Student: The target is a cyanobacterial cytotoxic translational repressor from a toxin-antitoxin stability system. Its site for our antibody Fv consists mostly of loops and strands.

Target: MSIDPPVEVRVSDRFENEVRQLAKRYRRIRIDIQPIINQLEAGELPGDQIPSMNYTLFKVRVRNSGAQKGKSGGYRIIYYLKTETQILLITLYSKSDRVDITADEVKEIITRAEVQFNSSQESPE

Starting Fv: VH: QVQLVQSGAEVKKPGASVKVSCKAFGYTFTKHSIHWVRQAPGQGLEWVGWIVPKSGATRYAQKFQGRVTMTRDTSISTAYMELSRLRSDDTAVYYCARFGLRQKGLYLAYWGQGTMVTVSS VL: DIQMTQSPSSVSASVGDRVTIACQASQSIYFFLNWYQQRPGKAPQLLIYKASSLRSGVPSRFSGSGSGTDFTLTINSLQPEDFATYYCQQSRRRPWTFGGGTKLEIK

Tutor: All structures and outcomes here are computed predictions, unchecked by experiment. Numbering is sequential along each chain; H: and L: mark the heavy and light chains, and unprefixed residues are the target's.

Student: H:H32F replaces a CDR-H1 histidine with no steady target contact. How does binding shift, if at all?

Tutor: It shifts downward in the prediction, leaving no reliable pose. The contacts don't explain why.

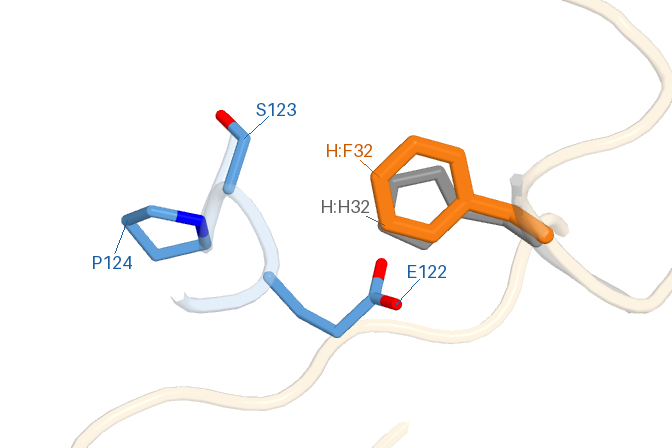
H:H32F is shown with Glu122, Ser123 and Pro124, the old side chain gray, the new orange and the target blue. Dashes in these pictures mark polar contacts in a single prediction; the text counts only contacts that most of the models share.

Student: H:Gln103 in CDR-H3 grazes Asn54, Tyr55 and Thr56. Should I expect H:Q103R to boost binding?

Tutor: No, expect a decline, with uncertain placement. A longer, positive side chain may fit poorly here.

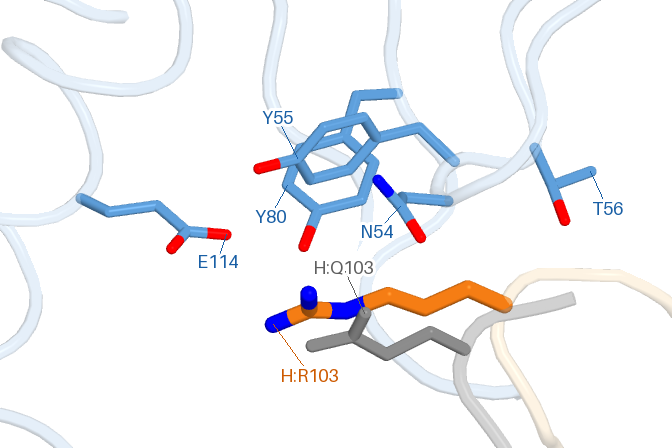
H:Q103R is shown with Asn54, Tyr55, Thr56 and Tyr80.

Student: L:Phe31 in CDR-L1 only brushes Gln49. Is it true, as my colleague thinks, that L:F31E binds more poorly?

Tutor: No, it is predicted to bind more strongly and becomes the incumbent. Glutamate also just brushes Gln49, while L:Tyr30 loses its hydrogen bond to Gly47's backbone. The contacts don't explain the gain; perhaps this peripheral spot prefers a polar group.

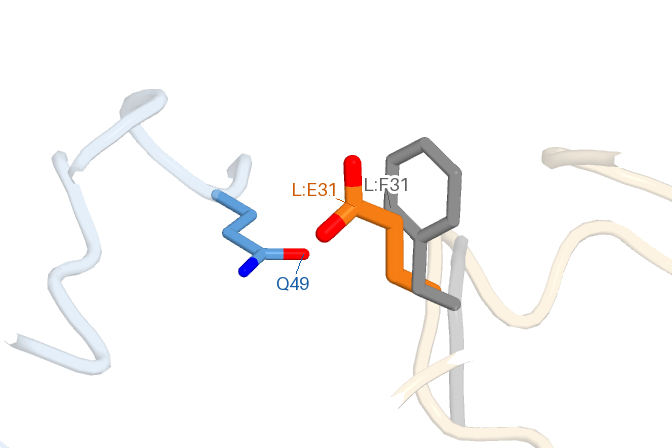
L:F31E is shown with Gln49.

Student: H:Gln103 now rests against Tyr80, while L:Tyr30 hydrogen-bonds to Asp48 and lies against it and Gln49. How does binding shift with H:Q103Y/L:Y30R?

Tutor: Predicted binding shifts sharply downward, and no convincing pose emerges. Losing the light-chain tyrosine's contacts is a plausible cause, but either mutation could be responsible.

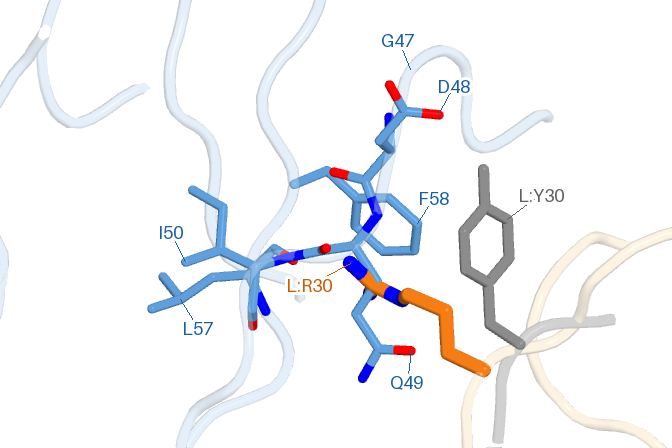
L:Y30R is overlaid on the earlier pose with Gly47, Asp48 and Gln49.

Student: In CDR-H1, H:Lys31 has no steady contact and H:His35 hydrogen-bonds to Glu84. Should I expect a boost from H:K31N/H:H35G?

Tutor: No, expect a steep decline and no dependable pose. Glycine has no side chain to bond with Glu84, which may explain it, though the mutations aren't separated.

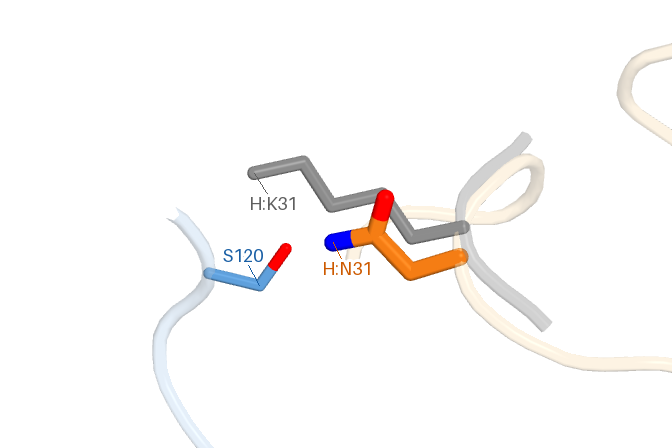
H:K31N is overlaid on the earlier pose with Ser120.

Student: L:Arg92 in CDR-L3 lies against Leu45 and hydrogen-bonds to its backbone. Does L:R92I bind more poorly, as my colleague thinks?

Tutor: Yes, far more poorly in the prediction, with its placement unresolved. Isoleucine offers hydrophobic bulk, but its side chain cannot donate the hydrogen bond that probably anchors this loop.

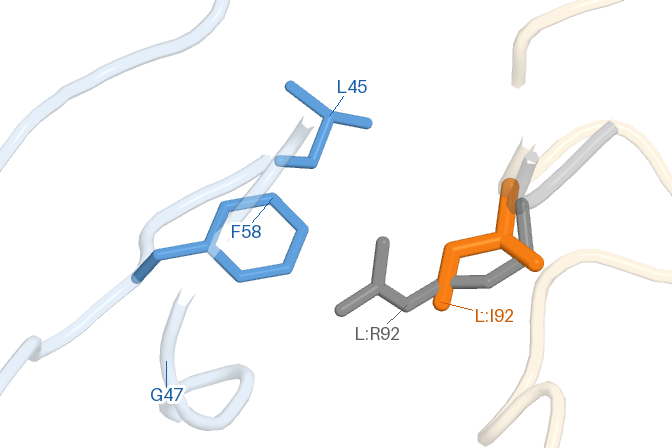
L:R92I is overlaid on the earlier pose with Leu45, Gly47 and Phe58.

Student: L:Arg55 in CDR-L2 makes no lasting contact. Does binding shift with L:R55K?

Tutor: Predicted binding hardly shifts, so the incumbent stays. The pose moves, but lysine keeps the charge and likewise finds no steady partner.

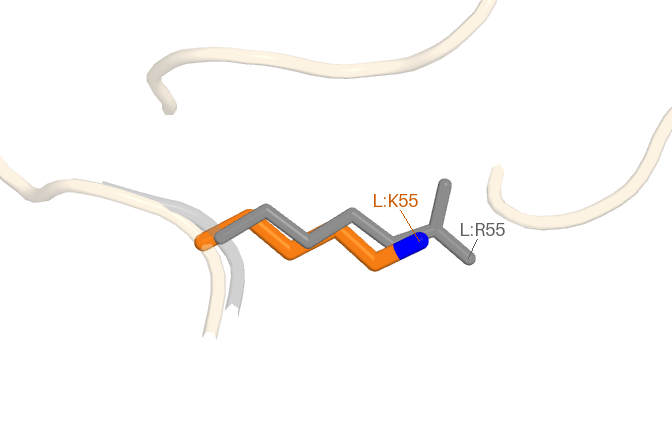
L:R55K is shown in the mutant's pose, with no target residue near enough to draw.

Student: H:Arg102 in CDR-H3 also lacks a steady partner. Should I expect H:R102Y to boost binding?

Tutor: No, expect little change; the incumbent remains. Tyrosine gains no stable contact. L:Arg94 loses its salt bridge to Glu84, suggesting that bridge is dispensable in this mutant.

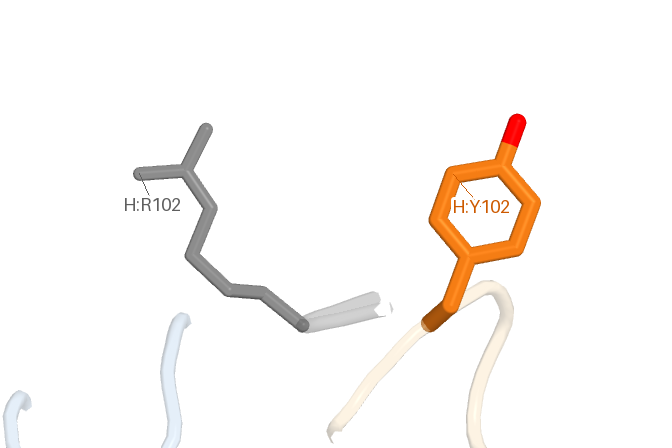
H:R102Y is shown in the mutant's pose, with no target residue near enough to draw.

Student: H:Trp50 in CDR-H2 presses against Pro6, Glu84 and Thr85, and H:Gly105 in CDR-H3 skims Thr56. Is my colleague right that H:W50Q/H:G105T binds more poorly?

Tutor: Yes, predicted binding is much weaker, without a trustworthy pose. Glutamine may miss the broad ring's packing, or threonine may strain a loop that needs glycine's flexibility.

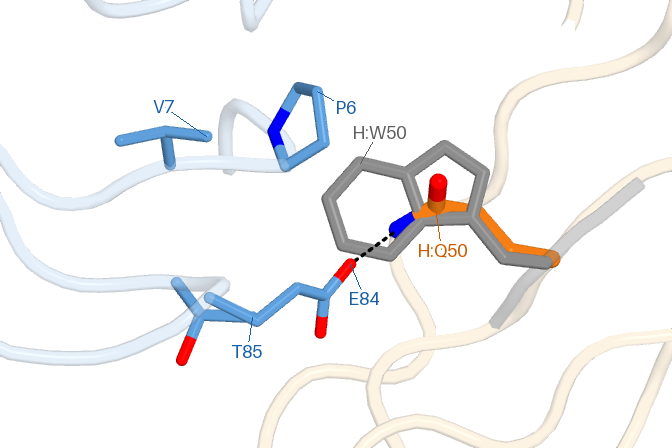
H:W50Q is shown with Pro6, Val7, Glu84 and Thr85.

Student: H:Phe99 in CDR-H3 sits against Glu84. Which way, if any, does H:F99S shift binding?

Tutor: Upward, in the prediction, so it joins L:F31E in the incumbent. Serine hydrogen-bonds to Glu84, and a small hydroxyl probably suits that carboxylate better than a nonpolar ring does.

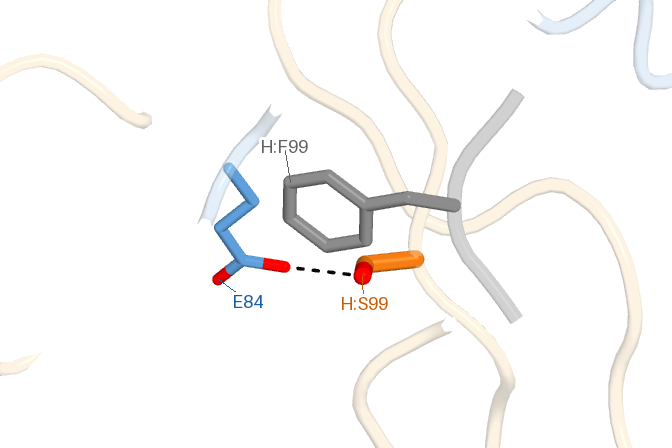
H:F99S is shown with Glu84.

Student: H:Arg102 now lightly touches Glu122, Ser123 and Glu125, and L:Arg55 grazes Glu125. Should I expect a boost from H:R102S/L:R55Q?

Tutor: Yes, a boost is predicted, and both carry forward. H:Ser102 hydrogen-bonds through its backbone to Thr56, while L:Gln55 has no steady contact. A smaller residue may let CDR-H3 settle closer, but neither mutation is tested alone.

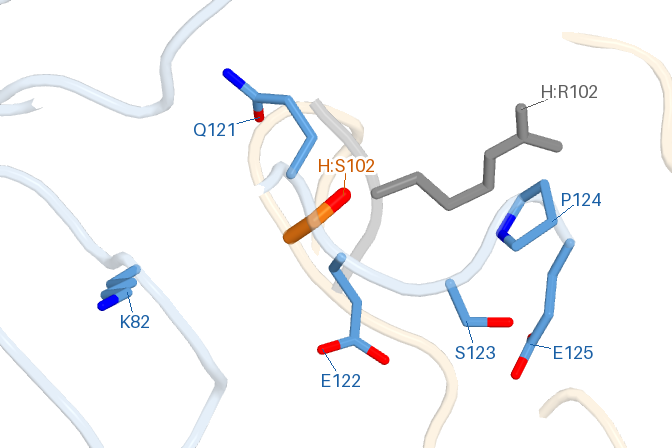
H:R102S is shown with Lys82 and Gln121 through Glu125.

Student: L:Arg92 now hydrogen-bonds to the backbones of Leu45 and Gly47 and leans on Leu45 and Phe58. My colleague thinks L:R92W binds more poorly. Is that so?

Tutor: Yes, modelled binding falls steeply, and the pose becomes uncertain. With isoleucine failing too, packing alone seems no substitute for arginine's reach and multiple hydrogen-bond donors.

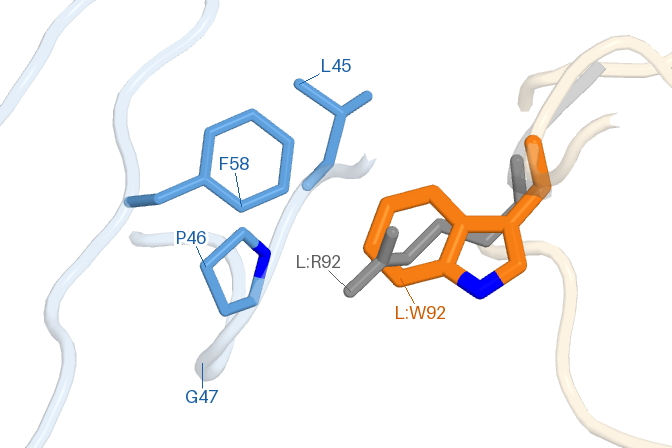
L:R92W is shown with Leu45, Pro46, Gly47 and Phe58.

Student: H:Gly105 skims Thr56, and L:Arg93 in CDR-L3 brushes Leu45. How does binding shift with H:G105Q/L:R93F?

Tutor: Far downward, by prediction. Neither new residue holds a contact, and the pose moves: H:Arg59 trades packing against Pro6 for a salt bridge with Glu44, and L:Arg94 loses its hydrogen bond to Gly43's backbone. Both mutants replacing H:Gly105 fare badly, hinting that the loop needs glycine, though each carries another mutation.

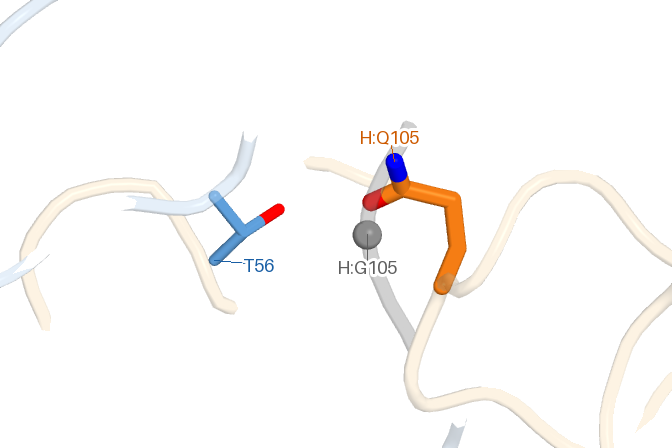
H:G105Q is shown with Thr56.

Student: Neither H:Lys104 in CDR-H3 nor L:Gln55 holds a steady contact. Should I expect H:K104D/L:Q55R to boost binding?

Tutor: Yes, expect a boost; this becomes the incumbent. H:Asp104 hydrogen-bonds to Thr56, nestles against it and Leu81, and forms a backbone-to-backbone hydrogen bond with Glu84. The restored L:Arg55 has no steady partner. Elsewhere, L:Glu31 gains a hydrogen bond to Gln49, and L:Trp96 meets Glu84. The shorter aspartate may seat the loop better, though its effect isn't isolated.

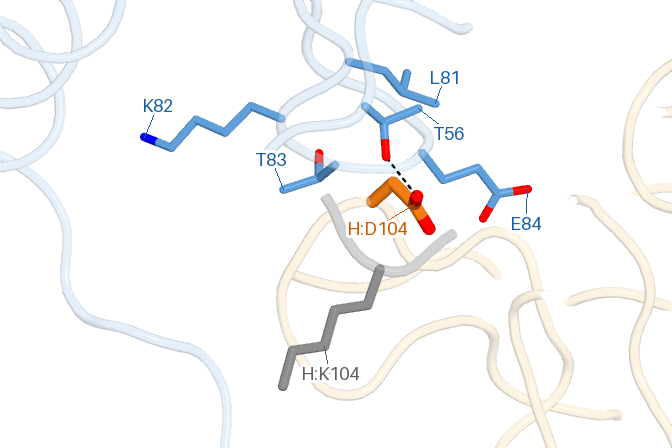
H:K104D is shown in the mutant's pose with Thr56 and Leu81 through Glu84.

Student: Which design ranks best overall?

Tutor: The one carrying H:F99S/H:R102S/H:K104D/L:F31E, which is predicted to bind far better than the start, with a confident interface.

Its sequence: VH: QVQLVQSGAEVKKPGASVKVSCKAFGYTFTKHSIHWVRQAPGQGLEWVGWIVPKSGATRYAQKFQGRVTMTRDTSISTAYMELSRLRSDDTAVYYCARSGLSQDGLYLAYWGQGTMVTVSS VL: DIQMTQSPSSVSASVGDRVTIACQASQSIYEFLNWYQQRPGKAPQLLIYKASSLRSGVPSRFSGSGSGTDFTLTINSLQPEDFATYYCQQSRRRPWTFGGGTKLEIK

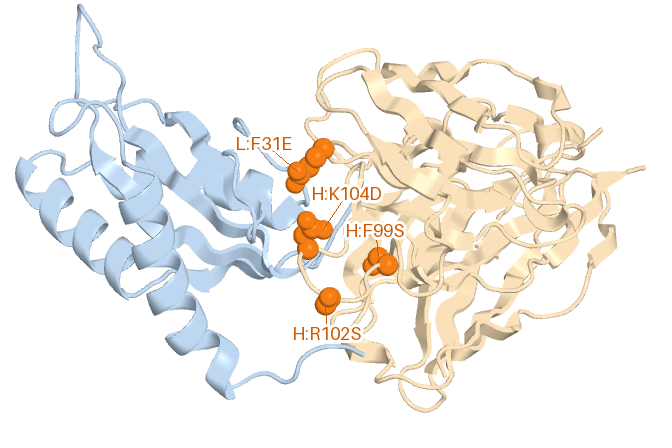
The whole final complex shows the target pale blue, the binder pale orange and side chains differing from the start as orange spheres.

Student: What does this target want from a binder?

Tutor: The predictions favor surrounding Glu84 with hydrogen-bond donors, here H:Ser33, H:His35 and H:Ser99, with L:Arg94 adding a salt bridge. Nonpolar surfaces flank them: H:Trp50 and H:Val52 cover Pro6 and Thr85, and H:Leu106 meets Leu81.

On the light chain, they favor arginine at L:92 for the Leu45 and Gly47 backbones. The best design also keeps aromatic L:Tyr30 against Asp48 and L:Phe32 against Phe58, with polar L:Glu31 beside Gln49. Near Thr56, short residues appear preferable, namely H:Ser102, H:Asp104 and H:Gly105, although that evidence comes from paired mutations.

The predictions argue against hydrophobic replacements for L:Arg92, phenylalanine at H:32, H:99 or L:31, and arginine at H:103. More tentatively, they discourage enlarging H:Gly105 or giving up H:His35, H:Trp50 or L:Tyr30.